Fitting a nanobody to a Streptomyces SDR family oxidoreductase

The chemical problem at this site on a Streptomyces SDR family oxidoreductase was how to cover small apolar side chains, mostly alanine, leucine and proline, while accommodating the charged residues and backbone polar groups beside them. Nothing was measured in an assay: the structures and the effects on binding all came from a model.

Target sequence: MSEQRVVLVTGGGTGIGAATARVLRTAGHQVVISGRRPEPLRRVAEETGALAHPSDVADPEAVRELVEATATAYGRLDGVVLNAGIGRGGAVGDTTAEDWEELIRTNLTGPFLLLRAAGGQQMRQR

Starting nanobody: QVQLVETGGGLVQPGGSLRLSCTASGFTFSSKDMTWYRQAPGKQRELVAVILAGDGKGNYTDSVRGRFTISRDNTKNMVYLQMNSLKPEDTAVYYCNVFGPFSWGQGTQVTVSS

A model of the two together, with the target as the first chain:
Amino acid sequence: MSEQRVVLVTGGGTGIGAATARVLRTAGHQVVISGRRPEPLRRVAEETGALAHPSDVADPEAVRELVEATATAYGRLDGVVLNAGIGRGGAVGDTTAEDWEELIRTNLTGPFLLLRAAGGQQMRQR
Amino acid sequence: QVQLVETGGGLVQPGGSLRLSCTASGFTFSSKDMTWYRQAPGKQRELVAVILAGDGKGNYTDSVRGRFTISRDNTKNMVYLQMNSLKPEDTAVYYCNVFGPFSWGQGTQVTVSS
Repeated sequence: MSEQRVVLVTGGGTGIGAATARVLRTAGHQVVISGRRPEPLRRVAEETGALAHPSDVADPEAVRELVEATATAYGRLDGVVLNAGIGRGGAVGDTTAEDWEELIRTNLTGPFLLLRAAGGQQMRQR
Repeated sequence: QVQLVETGGGLVQPGGSLRLSCTASGFTFSSKDMTWYRQAPGKQRELVAVILAGDGKGNYTDSVRGRFTISRDNTKNMVYLQMNSLKPEDTAVYYCNVFGPFSWGQGTQVTVSS
């Protein structure tokens, strides 16, 4: 059997994130799933046994709370699957400044905040 | 369908103790990690403790570590939270749960006041 790990999956309520959570749970790992919408997370949590923690990863306080909740639940954090993201197609002229800021927050700022928080937690586990 | 019923709350003085109980049904209890959450007035619900299905290991948020003990009885489908050395900041409605913070019962009120 593989060594049991504690993995946080962002965007874990739909798509690749949900599929990743299913595979990890089937393999016997402990999984926390996050995302902005509670209902998709609830369905995956009930299906797989993953622990859901709804969160906006672009919010620094929410990221700290998410990492802390993971450590509280399972005593450690071994890995993060950075899956949360948004895409936008269309002409550049149709993208508002607000749309661009949201893309940057979700796709770039959020991953950085999570890596920083997860790295800090892993250092404390040593 | 999942049903979780919390009991055991009450009014206690600082330094006192309470034991909360949660009766679970509608799922295979012995194979699931179980949780306690709390919600203080004007605050969001927060995770307090988790007890693992396998070895029954308890894990806790920093503010309660050393004072609270989570335990389970798989023969009765029950989860417990023993709360010692209670402080006014522990005042909250306490909820047990499985899977995450989605569906809430009525919870049980704990009030710590002199």

At the start, binder residues L47 (framework) and V50, L52 and N59 (CDR2) covered target T72, A73 and Y74 on a helix. The binder's CDR3 lay against another helix and the strand carrying target A52. Every substitution was in the binder, numbered sequentially along the chain, and each mutant was compared with the parent sequence, meaning the best design up to that point.

1. P101->I replaced a CDR3 proline that rested on target P54. Swapped into the parent sequence, it was predicted to impair binding. The model could not place the mutant reliably, so the reason is uncertain, but proline's ring may have helped shape the loop.

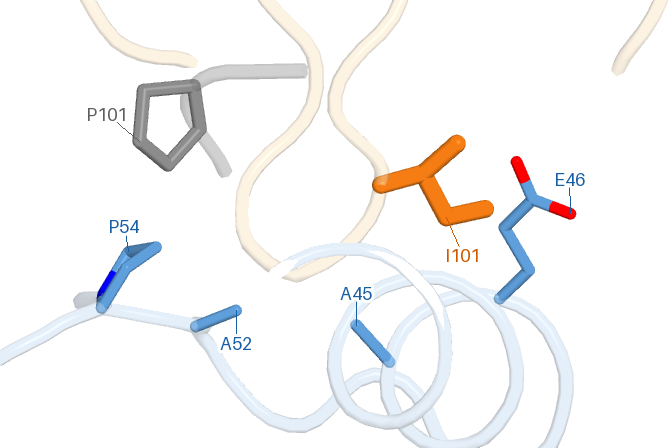
P101->I overlaid on the parent pose, with the old side chain gray, the new one orange and target A45, E46, A52 and P54 blue. Here and below, any dashes link polar atoms that lie close in one sampled model; the text counts only contacts that most of the models share.

2. K32->Y in CDR1 and D55->N in CDR2 changed two residues with no consistent target contact. After these substitutions, the modelled binder held on more tightly than the parent sequence did, and both were kept. Y32 lay against target E46 and G49 and hydrogen-bonded to the E46 backbone, while N55 remained unengaged. That made tyrosine the likelier contributor, although neither change was tested alone.

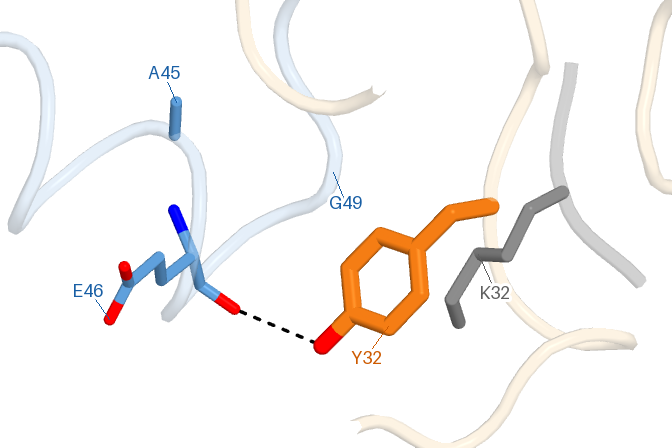
K32->Y beside target A45, E46 and G49.

3. N59->D came with F99->L. N59 touched target A73 and Y74, while F99 in CDR3 lay on target A45 and E46 and shared a backbone hydrogen bond with A52. All told, the mutant was predicted to bind far more weakly, and no dependable complex emerged. A partly buried charge, the lost aromatic ring or both could have been responsible.

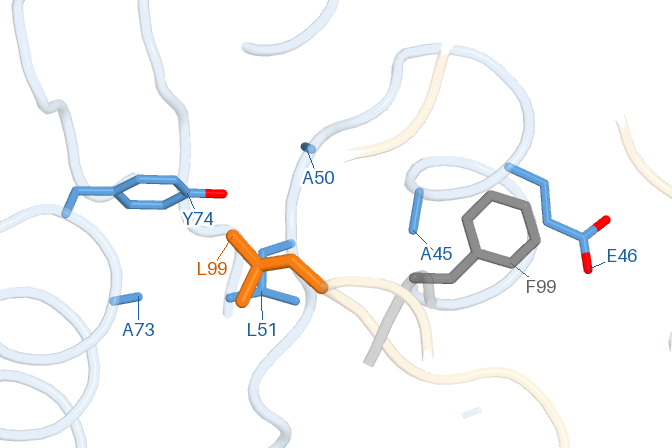
F99->L overlaid on the parent pose, with target A45, E46, A73 and Y74.

4. N59->F, again with F99->L, put a ring in place of the amide beside target A73 and Y74. The model suggested that this left affinity far lower than before, with no clear binding geometry. Two very different residues at 59 had fared alike, which cast suspicion on the shared leucine without isolating it.

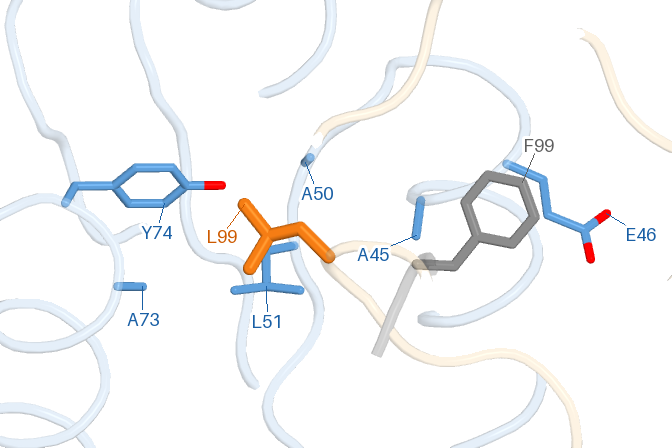
F99->L from this pair on the parent pose, with target A45, E46, A73 and Y74.

5. F99->N exchanged the ring on target A45 and E46 for a small amide. Compared with the parent sequence, this mutant was expected to bind far more weakly. Its placement was uncertain. Asparagine could in principle make the same backbone hydrogen bond, so the side chain's packing probably mattered too.

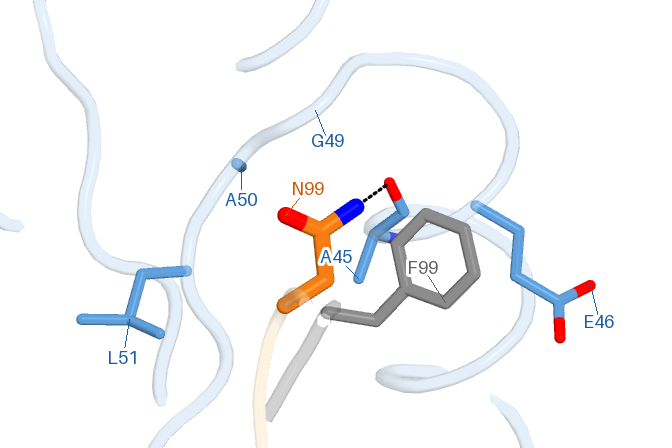
F99->N near target A45, E46, G49, A50 and L51.

6. Y32->R and D33->M changed neighbors in CDR1, where Y32 hydrogen-bonded to the backbone of target E46 and D33 to target Y74. The model suggested that the pair severely hindered recognition, and it gave no trustworthy arrangement. Methionine was presumably a poor hydrogen-bond partner, and any attraction between arginine and target E46 seemed unable to compensate.

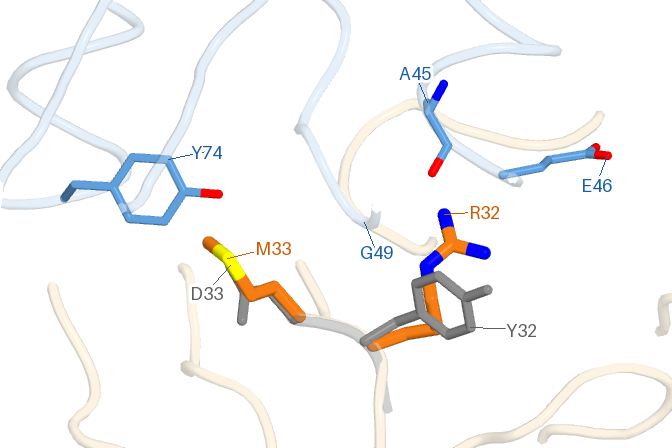
Y32->R and D33->M overlaid on the parent pose, with target A45, E46, G49 and Y74.

7. F99->H and F102->K replaced both CDR3 phenylalanines. F99 covered target A45 and E46, and F102 sat among target P38, L41, R42, A52 and P54. Introduced into the parent sequence, they greatly impaired predicted binding. No reliable contacts could be read, but lysine would have brought positive charge into a mostly apolar patch beside an arginine. Histidine's share remained unknown.

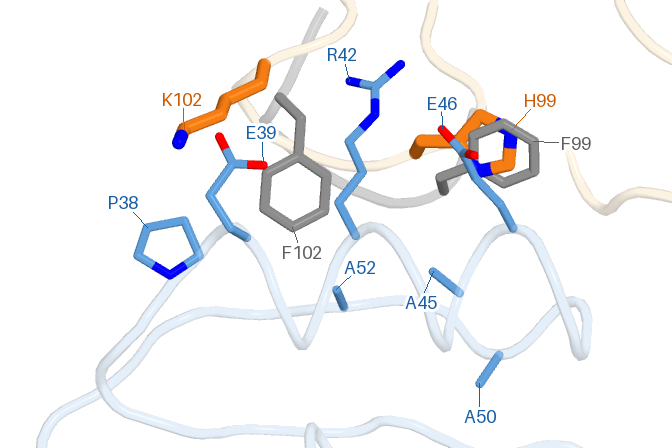
F99->H and F102->K on the parent pose, with target P38, R42, A45, E46 and A52.

8. F102->D put a carboxylate in place of the ring lying against target L41, R42 and their neighbors. Afterward, the binder was predicted to hold on far more loosely, with no settled position. A salt bridge to target R42 might look tempting, but this patch seemed to need apolar bulk.

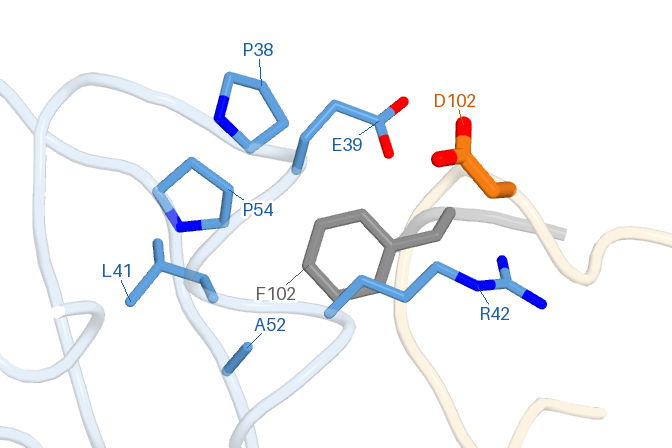
F102->D overlaid on the parent pose, among target P38, L41, R42, A52 and P54.

9. G54->S changed a CDR2 residue with no lasting target contact, and F99->Y added a hydroxyl to the ring on target A45 and E46. Overall, the mutant was computed to bind more strongly, and it became the parent sequence. Y99 preserved that packing and the backbone bond to target A52, while S54 gained no regular partner. The contacts did not explain the gain, and neither substitution could be credited alone.

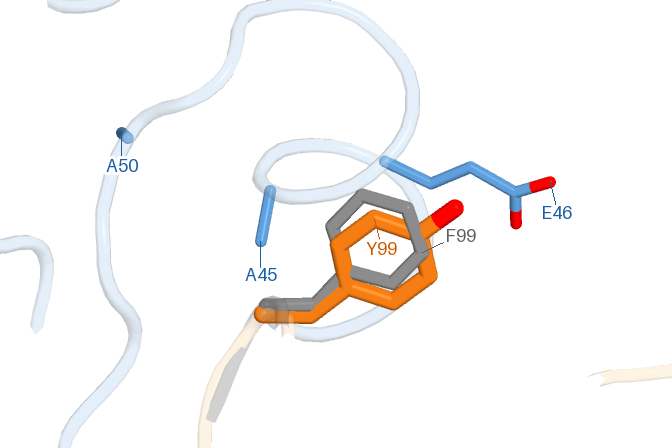
F99->Y beside target A45, E46 and A50.

10. F102->N placed a neutral amide where the ring met target P38, L41, R42, A52 and P54. The model put affinity far lower than before and found no convincing fit. Together with the aspartate result, this pointed to lost hydrophobic packing more than to charge alone.

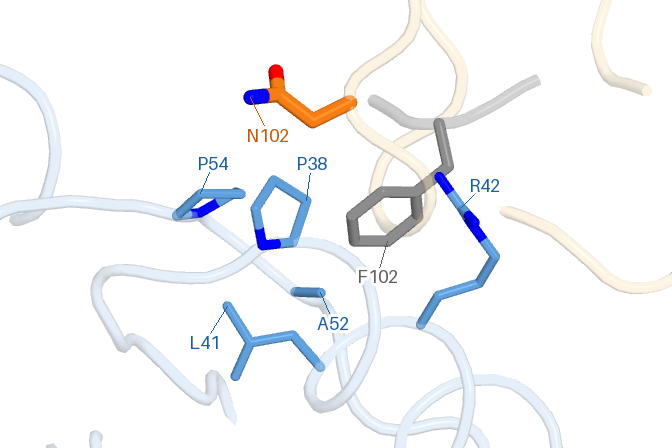
F102->N among target P38, L41, R42, A52 and P54.

11. Y99->G removed the side chain covering target A45 and E46. This mutant was expected to bind much more weakly than the parent sequence. Its contacts were unresolved, but glycine gave up the ring and may also have loosened the backbone that paired with target A52.

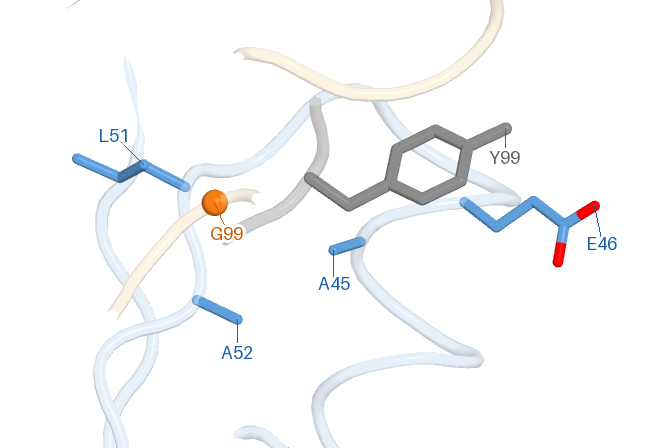
Y99->G near target A45, E46, L51 and A52.

12. D33->M and V50->D altered the hydrogen-bond partner of target Y74 and the valine resting on target A73. According to the model, they badly hindered recognition, leaving no credible complex. Either mismatch might have sufficed: an apolar group at a polar contact, or a charge against an alanine methyl.

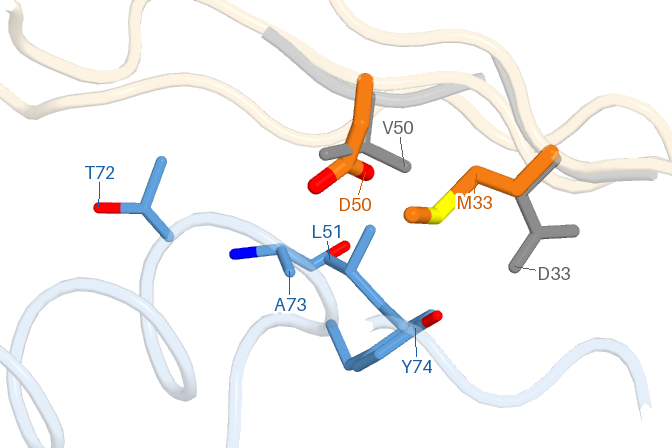
D33->M and V50->D on the parent pose, with target L51, T72, A73 and Y74.

13. D33->E lengthened the acid bonded to target Y74 by one methylene. Swapped into the parent sequence, it sharply impaired predicted binding. The binder could not be positioned with confidence. Since the charge was unchanged, the carboxylate's reach and orientation probably mattered.

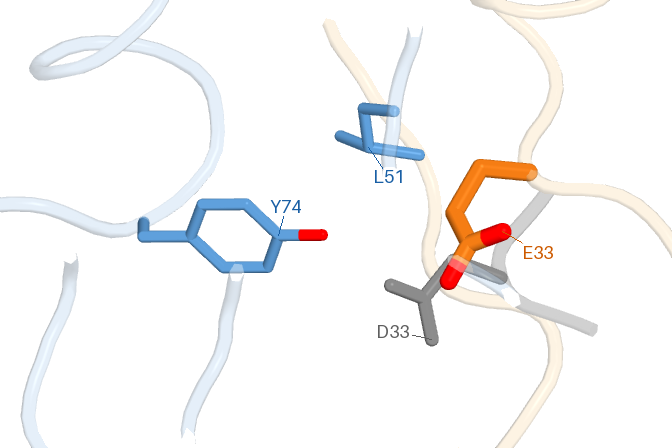
D33->E beside target L51 and Y74.

14. D33->G took away the side chain bonded to target Y74 altogether. With this substitution, the modelled binder held on much more loosely than the parent sequence. G33 had no stable contact, and the binder shifted. Its Y32 lost the bond to target E46 and the contact with G49, and its L47 left target A73. Binder Q44 gained a hydrogen bond to target R64, and binder V50 and N59 reached target T72, apparently without making up the loss. D33 thus seemed to help set the binder's orientation.

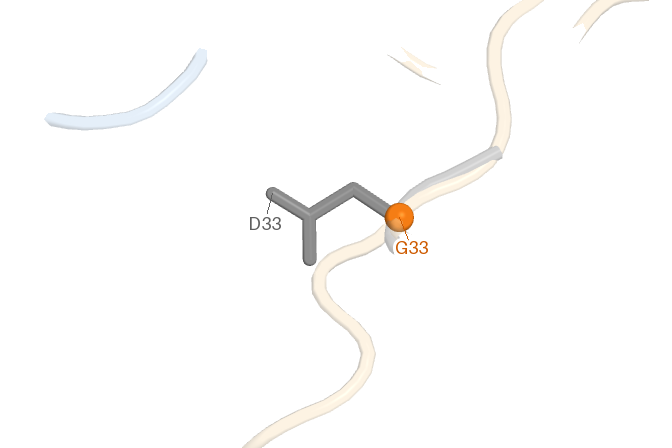
D33->G, with the parent binder overlaid on the mutant's pose.

15. G100->R added a long, charged side chain to a CDR3 glycine that only grazed target L51 and A52. All told, predicted binding was far weaker, with no well-defined complex. Light contact need not mean spare room, and arginine may have crowded the target strand.

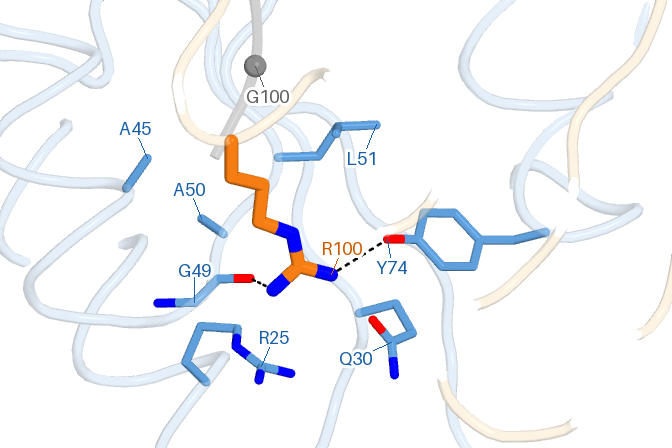
G100->R with target A45, G49, A50, L51 and Y74.

16. P101->A trimmed the proline on target P54 to a methyl side chain. The model suggested that this left affinity much lower than before, and the binding mode was unclear. Both larger and smaller apolar replacements had now lost ground, consistent with a need for proline's shape and backbone constraint.

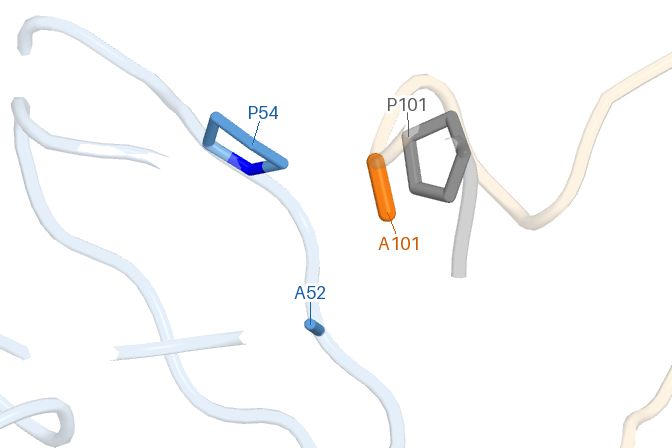
P101->A beside target A52 and P54.

17. G100->T put a compact, branched residue where glycine brushed target L51 and A52. Relative to the parent sequence, far weaker binding was expected. No firm placement emerged. Even a modest, uncharged side chain was costly, suggesting tight space or a backbone conformation best suited to glycine.

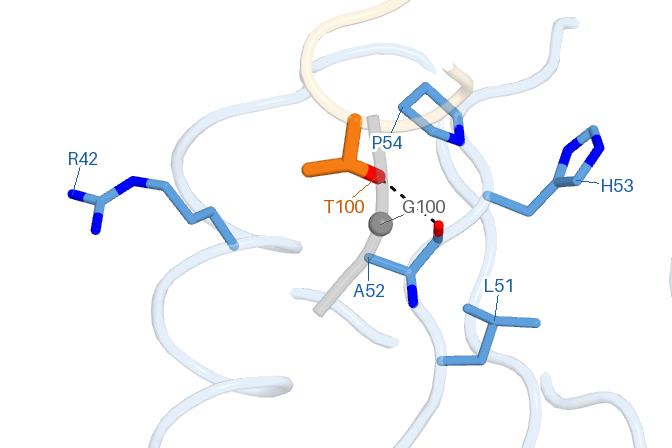
G100->T near target R42, L51, A52, H53 and P54.

18. G100->Y and P101->V changed both the glycine skimming target L51 and A52 and the proline on target P54. The model indicated that they strongly hindered recognition, and it offered no reliable structure. A distorted loop would fit the single substitutions at both positions, though the two effects could not be separated.

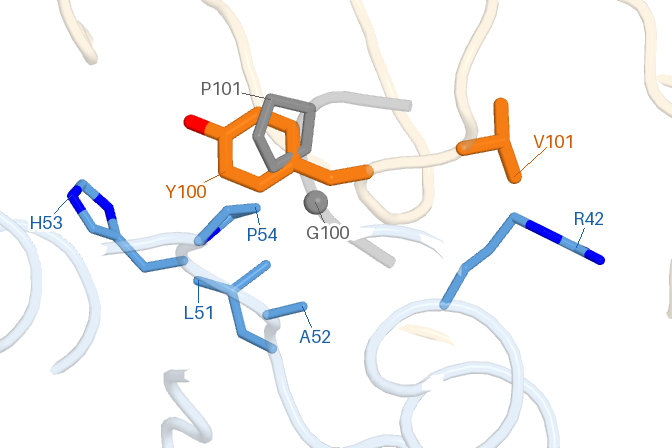
G100->Y and P101->V overlaid on the parent pose, with target R42, L51, A52, H53 and P54.

19. L52->Q gave a polar tip to the CDR2 position lying against target Y74. Placed in the parent sequence, it boosted predicted binding and was kept. Q52 still touched Y74 and now also lay against target Q30 and hydrogen-bonded to it. Elsewhere, binder T35 gained contact with target L51, while binder N59 lost a hydrogen bond to the backbone of target A73. Glutamine probably suited this spot because its methylenes preserved packing while its amide reached a polar partner.

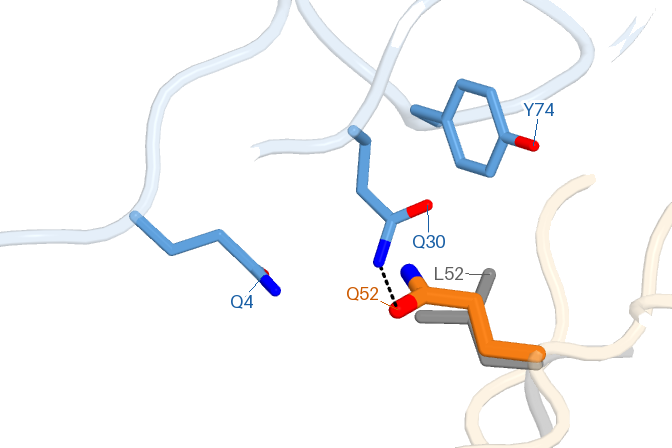
L52->Q with target Q4, Q30 and Y74.

The best design overall carried K32->Y, L52->Q, G54->S, D55->N and F99->Y. It was predicted to bind far better than the starting nanobody, with a confidently modelled interface.

Final sequence: QVQLVETGGGLVQPGGSLRLSCTASGFTFSSYDMTWYRQAPGKQRELVAVIQASNGKGNYTDSVRGRFTISRDNTKNMVYLQMNSLKPEDTAVYYCNVYGPFSWGQGTQVTVSS

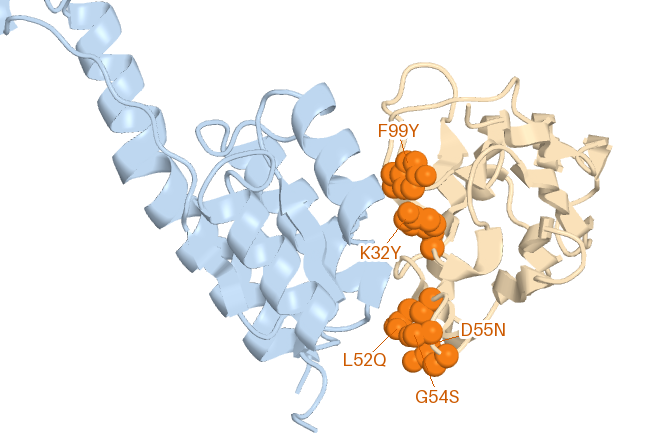
The final complex, with the target pale blue, the binder pale orange and side chains that differ from the start as orange spheres.

For this target, the predictions favored a CDR3 with two aromatic residues flanking a glycine and a proline. Binder Y99 covered target R42, A45 and E46 and paired with the A52 backbone, while binder F102 filled the patch around target P38, L41 and P54. G100 and P101 probably held those rings in place.

In CDR1, they favored aspartate specifically at 33, bonded to target Y74, and the best design had tyrosine at 32 reaching the backbone of target E46. In CDR2, they favored glutamine at 52, able to both pack and hydrogen-bond at target Q30. Binder L47, V50 and N59 covered the helix around target A73, and binder Y60 paired with the backbone of target T72, but none of these four was varied alone. The predictions argued against small or charged replacements for the CDR3 rings, adding bulk at 100, replacing the proline at 101, and lengthening or removing the acid at 33.